User: My target is a conjugal transfer nickase/helicase domain-containing protein from Erwiniaceae, possibly a single domain of it: MLPESAPAGEESISEVSRQESGKPEITDGEGFLQWLRQSVTDGTLSVNERDSVLHILARFIFVASPDIFYKYLSSAGDDIQDKHQLQKSFEALSVHHSRNGKGLYHYHKYDEPDKSGRFIKVSGYMIETNLIFRKGSCPPDSIWLSPRS

My starting design is an 80-residue minibinder: NSKKERYIYMRKLLEALLKIIKELKELISKADKKERKVLKEMMIPVLIKAEYLMQEIKEEGFDNDEEIKYLMRRYERLTQ

A model of the two together, with the target as the first chain:
């Protein structure tokens, strides 16, 4: 049998270990990230399609916000009023790329793959693909998104 | 569209979305358990649209406008 995989094996003997006092086994943000990995793996969330909330952009996967958080809360049967807390918990993981203290990236999502004509503006987090995909399994880049000029 | 026309459109659309959110919340507060679930699901696309609109407003530089600030604070109160 596997022992508890918790850190340091400090069950509750040394008093400060386990873990315990208001420290859940995983945070809401960690649960969200696990859900994201699973949803990509089992095909529940599409990637790189026109209507996808997930798009590959080089070494990152673009994760549309707030769309992705509402998808998670709805799938888990959770209250959608928890969205702000969920988003803050995810940001606290610090797994998303940031620049100038800002974590959201902005792209144009085109109606056509040649990226001519109409587009909408989309926002999302950039997470390294190695957090979501196994080595060698990452799809090619999305054909729908273009960086803002 | 001119920048002034875009501002007016975005402001009026945000105001309309907030009205819809408020009305849905009022219906939810009076609904039974089954109706509440349906109404919350109906509210999700409205919330997403409002959040994208507010992001577009910021990108256009309209978020320093006092009417826009008022509407954004109203959104926060409705969704917190």

How does it sit on the target?

Reply: It lies against the target along its second helix. All structures and binding changes here are computed, not measured in the lab.

Binder Ile44, Leu47 and Ile48 cover a patch formed by target Pro66, Asp67, Tyr70 and Ile80. Binder Tyr52 rests against target Pro66, Val122 and Ser123, and binder Glu56 against target Lys121. Salt bridges join binder Lys40 to target Asp79, binder Glu51 to target Lys83, and binder Glu59 to target Lys121 and Arg148.

User: Is I48M/T79E in the binder likely to hurt the interaction?

Reply: Yes, it is predicted to hurt, so the start remains the working design. Met48 meets target Pro66, Asp67 and Tyr70, as isoleucine does. In helix 3, Glu79 grazes target Tyr70, Gln81, Lys83 and His84, where threonine has no lasting contact, and binder Met43 picks up target Ile80. These contacts don't explain the loss, and neither mutation can be blamed alone.

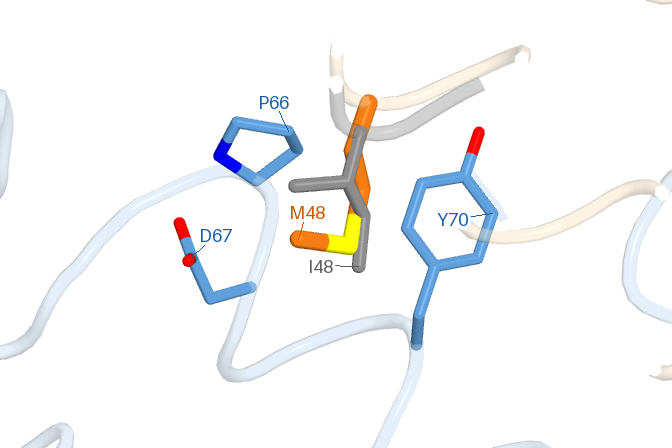
I48M is shown beside target Pro66, Asp67 and Tyr70, with the old side chain gray, the new one orange and target residues blue. The close-ups each come from a single predicted structure, whose polar contacts are dashed; the description keeps to bonds found in a majority of the models.

User: Any binding benefit from L53A?

Reply: Yes, a predicted benefit, and this mutant becomes the working design. Position 53 is on helix 2, but neither leucine nor alanine engages the target, so the smaller side chain presumably acts indirectly.

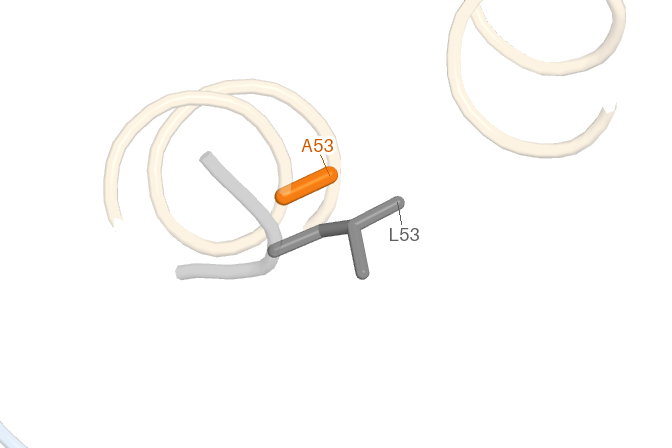
L53A is shown with no target residue near enough to draw.

User: Does M72F reduce the binder's affinity?

Reply: No, predicted affinity stays about level, and the mutation is left out. Neither methionine nor the bulkier phenylalanine keeps contact with the target from this helix 3 site.

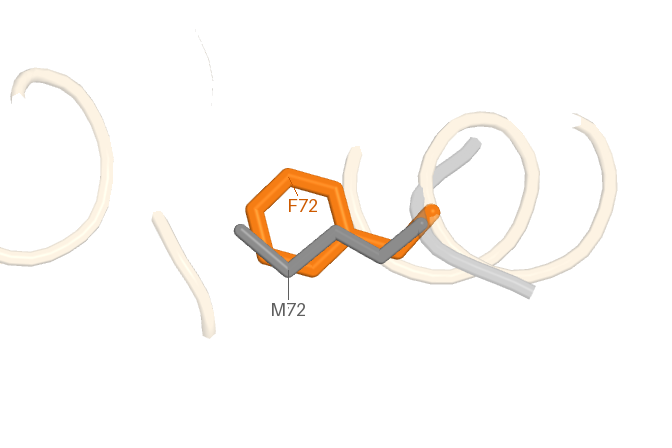
M72F appears with no target residue in range.

User: If Y52M/E59D were the only difference from the working design, would binding remain the same?

Reply: No, it is predicted to fall sharply, so the pair is dropped. In the working design, binder Tyr52 lies against target Pro66, Val122 and Ser123 and hydrogen-bonds to Asp67 and the backbone of Ser65 and Ser123. Binder Glu59 pairs with target Arg148. The mutant cannot be placed reliably. Losing tyrosine's ring and hydroxyl is a plausible cause, though the shorter acid may contribute.

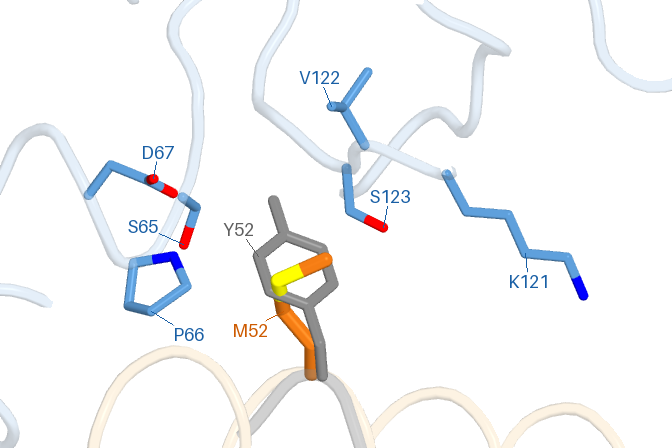
Y52M is shown among target Ser65, Pro66, Asp67, Val122 and Ser123.

User: Is E56K likely to harm the interaction?

Reply: Yes, the predicted harm is large, and Glu56 stays. This helix 2 glutamate forms a salt bridge with target Lys121, whereas the mutant has no dependable placement. Setting one lysine against another probably turns attraction into repulsion.

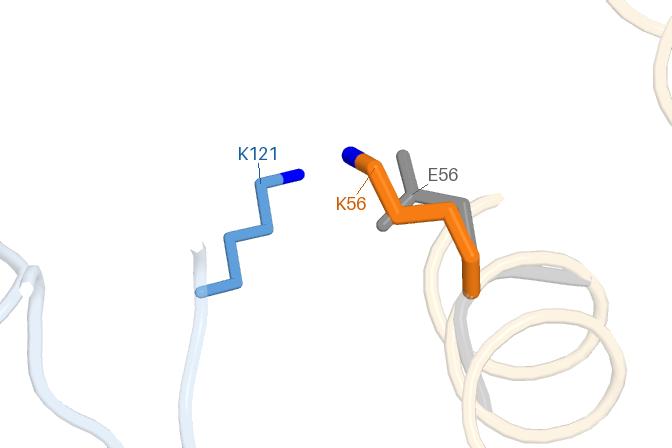
E56K is overlaid on the earlier design's pose beside target Lys121.

User: Does binding gain anything from I48V?

Reply: No, it is a predicted liability and is not kept. Valine still touches target Pro66 and Tyr70 but loses isoleucine's contact with Asp67. Being one carbon smaller, it probably fills the patch less completely.

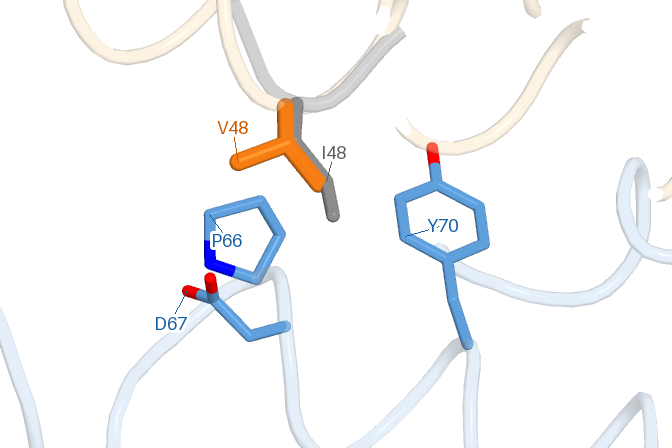
I48V is shown with target Pro66, Asp67 and Tyr70.

User: Does I48K lower affinity?

Reply: Yes, it lowers predicted affinity, so Ile48 stays. Lysine keeps the same neighbors and adds a salt bridge to target Asp67, which binder Tyr52 now also leans against. However, hydrogen bonds disappear between binder Glu41 and target Ser74, and between binder Tyr52 and the target's Ser123 backbone. Isoleucine's shape seems to suit this spot better than a flexible, charged chain.

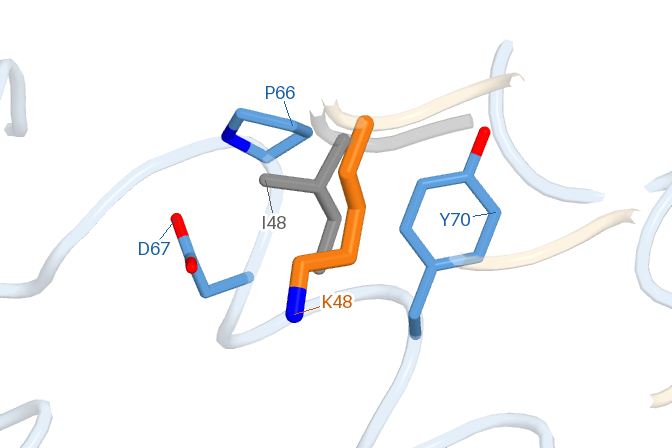
I48K is shown against target Pro66, Asp67 and Tyr70.

User: With Q55M/E56D as the only difference, would binding stay the same?

Reply: No, it is predicted to increase, and both helix 2 mutations join L53A in the working design. Gln55 hydrogen-bonds to target His106 and Ser123, whereas Met55 nestles against Ser123. Asp56 preserves the bridge to target Lys121 with a shorter side chain, while binder Tyr52 loses its hydrogen bond to target Asp67. Nonpolar packing or a better-placed acid could be responsible, but their effects can't be separated.

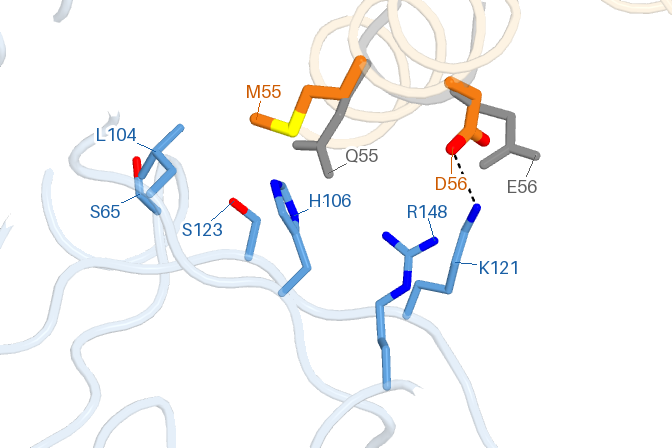
Q55M/E56D is shown with target residues including His106, Lys121 and Ser123.

User: Would E51R be likely to hurt?

Reply: Yes, it is expected to hurt badly and is discarded. Binder Glu51, in the middle of helix 2, touches target Pro66 and pairs with target Lys83. With arginine, no convincing binding arrangement emerges, probably because a positive charge now faces that lysine.

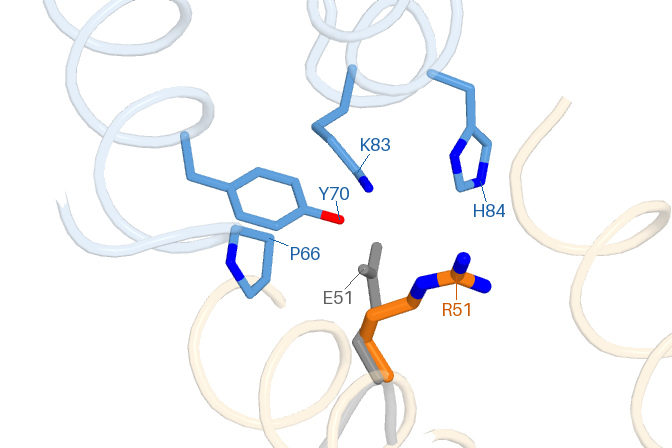
E51R is overlaid on the earlier design's pose near target Pro66, Tyr70, Lys83 and His84.

User: Is there any benefit from K19D?

Reply: Yes, predicted binding improves, and the working design takes it up. Neither residue at this helix 1 position has a persistent target partner, so direct contacts don't explain the gain.

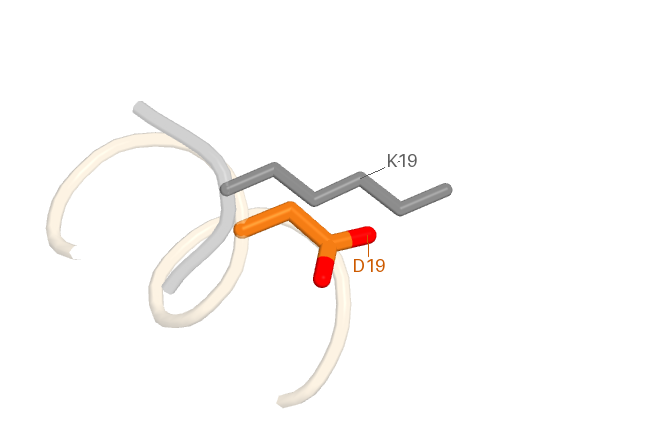
K19D is shown with no target residue close enough to include.

User: Does K40R reduce affinity?

Reply: Yes, predicted affinity drops steeply, so Lys40 stays. On helix 2, this lysine bridges to target Asp79, while arginine only brushes Asp79 and Ile80. A hydrogen bond gained between binder Glu41 and target Ser74 doesn't compensate. The charge is unchanged, so arginine's broader tip may fit poorly.

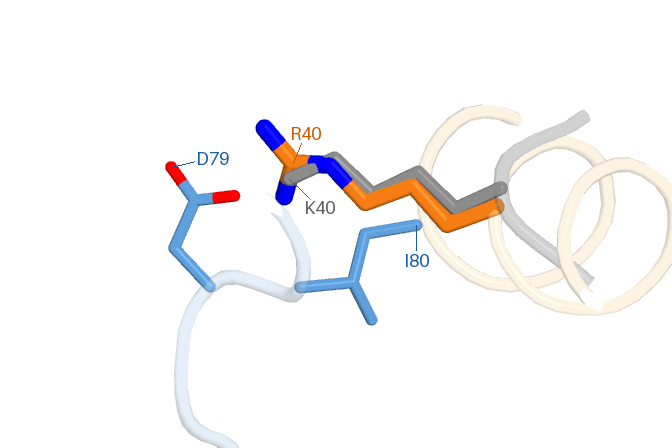
K40R is shown beside target Asp79 and Ile80.

User: If I20Q/K40R were the only change, would binding hold steady?

Reply: No, a large decrease is predicted, and the pair is rejected. Binder Arg40 again loses the bridge to target Asp79 and merely skims Ile80. Position 20, in helix 1, stays out of the interface either way. Since K40R alone does similar damage, the part played by I20Q is unclear.

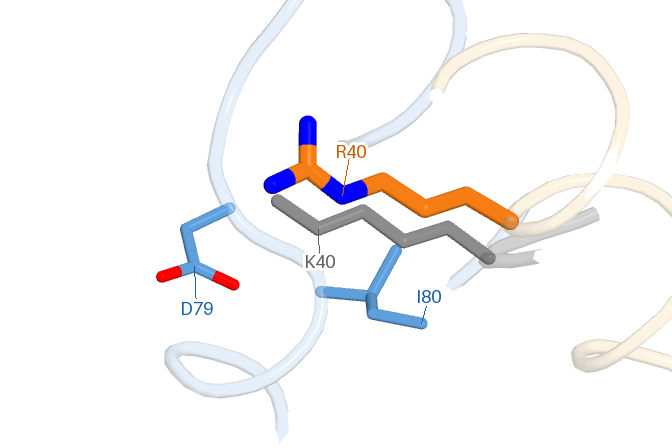
The K40R mutation of this pair is shown with target Asp79 and Ile80.

User: Is V38T likely to weaken the interaction?

Reply: No, it is predicted to stay about the same, and Val38 is retained. Neither residue engages the target from this helix 2 site. Binder Lys40 does lose its bridge to target Asp79, which suggests that losing the bridge doesn't fully explain K40R.

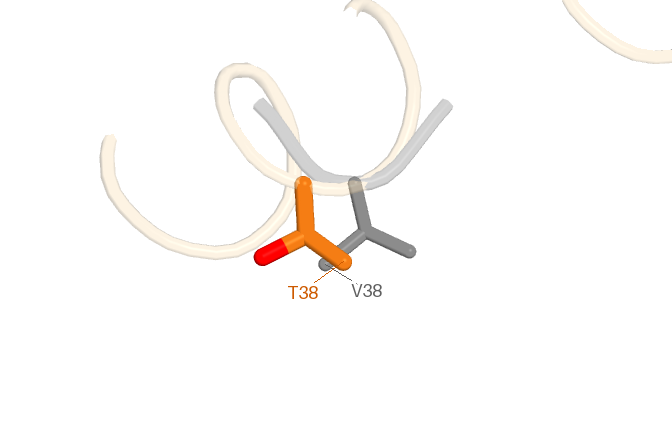
V38T appears without any target residue in drawing range.

User: Any binding advantage from M10L/P45A?

Reply: None, it is a predicted liability and is set aside. Neither position 10 in helix 1 nor position 45 in helix 2 holds a target contact, before or after. The bridge from binder Lys40 to target Asp79 disappears, but V38T tolerates that. Altered helix shape or internal packing might be the cause, and either mutation could contribute.

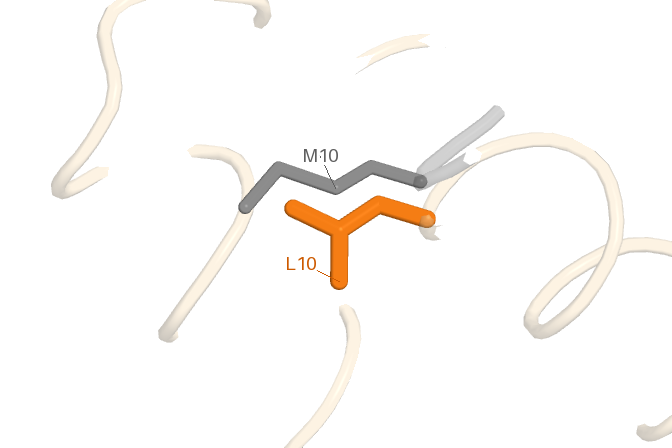
M10L is shown with no target residue near enough to appear.

User: Does E59M cost any affinity?

Reply: No, computed affinity is about unchanged, and Glu59 stays. At this helix 2 site, methionine trades salt bridges with target Lys121 and Arg148 for packing against His106 and Arg148. The new contacts may roughly offset the lost ones.

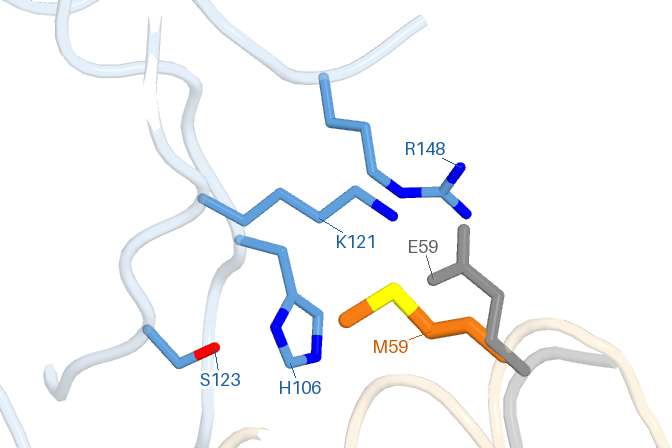
E59M is shown among target His106, Lys121, Ser123 and Arg148.

User: With D63E alone added, would binding remain the same?

Reply: Yes, it is predicted to remain much the same, so the mutation isn't adopted. Neither acid in this binder loop holds on to the target. Binder Glu41 gains a hydrogen bond to target Ser74, to no evident advantage.

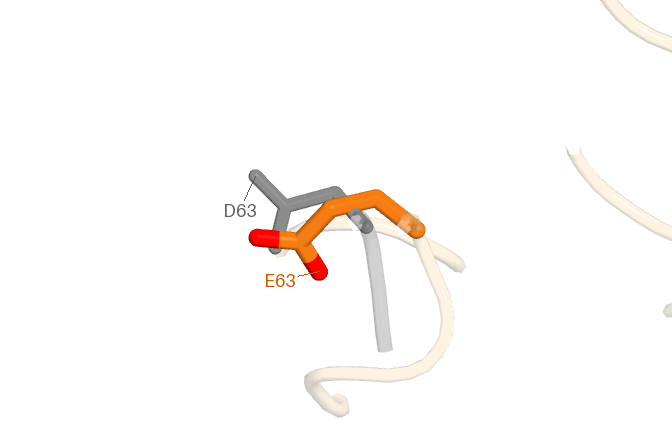
D63E is shown with no target residue close enough to draw.

User: Is R74Y likely to hurt binding?

Reply: No, modelled binding hardly moves, and the working design keeps Arg74. Neither the charged nor the aromatic side chain makes lasting target contact from this helix 3 position.

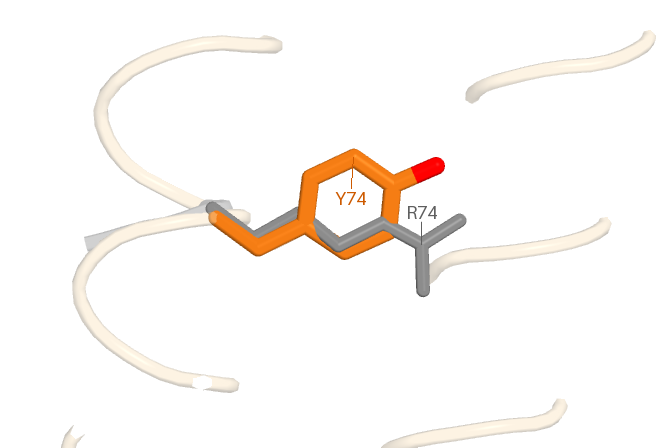
R74Y appears with no target residue in range.

User: Which design comes out best overall?

Reply: The one carrying K19D/L53A/Q55M/E56D: NSKKERYIYMRKLLEALLDIIKELKELISKADKKERKVLKEMMIPVLIKAEYAMMDIKEEGFDNDEEIKYLMRRYERLTQ

It is predicted to bind far better than the start, with a confidently modelled interface. Helix 2 still dominates, while binder Tyr75 and Thr79 in helix 3 meet target His84.

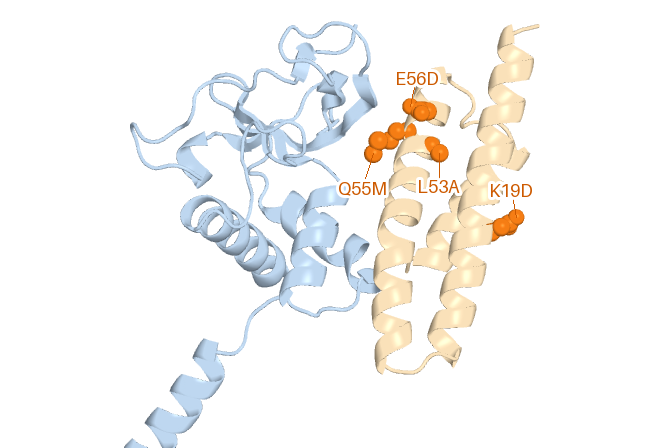
The whole final complex is shown with the target pale blue, the binder pale orange and side chains that differ from the start as orange spheres.

User: What does this target want from a binder?

Reply: The predictions favor a helix with a nonpolar stripe, here Met43, Ile44, Leu47 and Ile48, over target Pro66, Tyr70 and Ile80. Isoleucine does better at 48 than valine or lysine. Beside that stripe, the best design sets Tyr52 against target Val122 and Ser123, and Met55 against Ser123, though neither binder position is changed on its own.

They also favor acids at binder positions 51 and 56, facing target Lys83 and Lys121, and lysine at binder position 40, near target Asp79. Binder position 59 accepts glutamate or methionine, and binder Ala53 and Asp19 help without direct contact. The changes to avoid most are a positive charge at 51 or 56, arginine at 40, and the Y52M/E59D pair.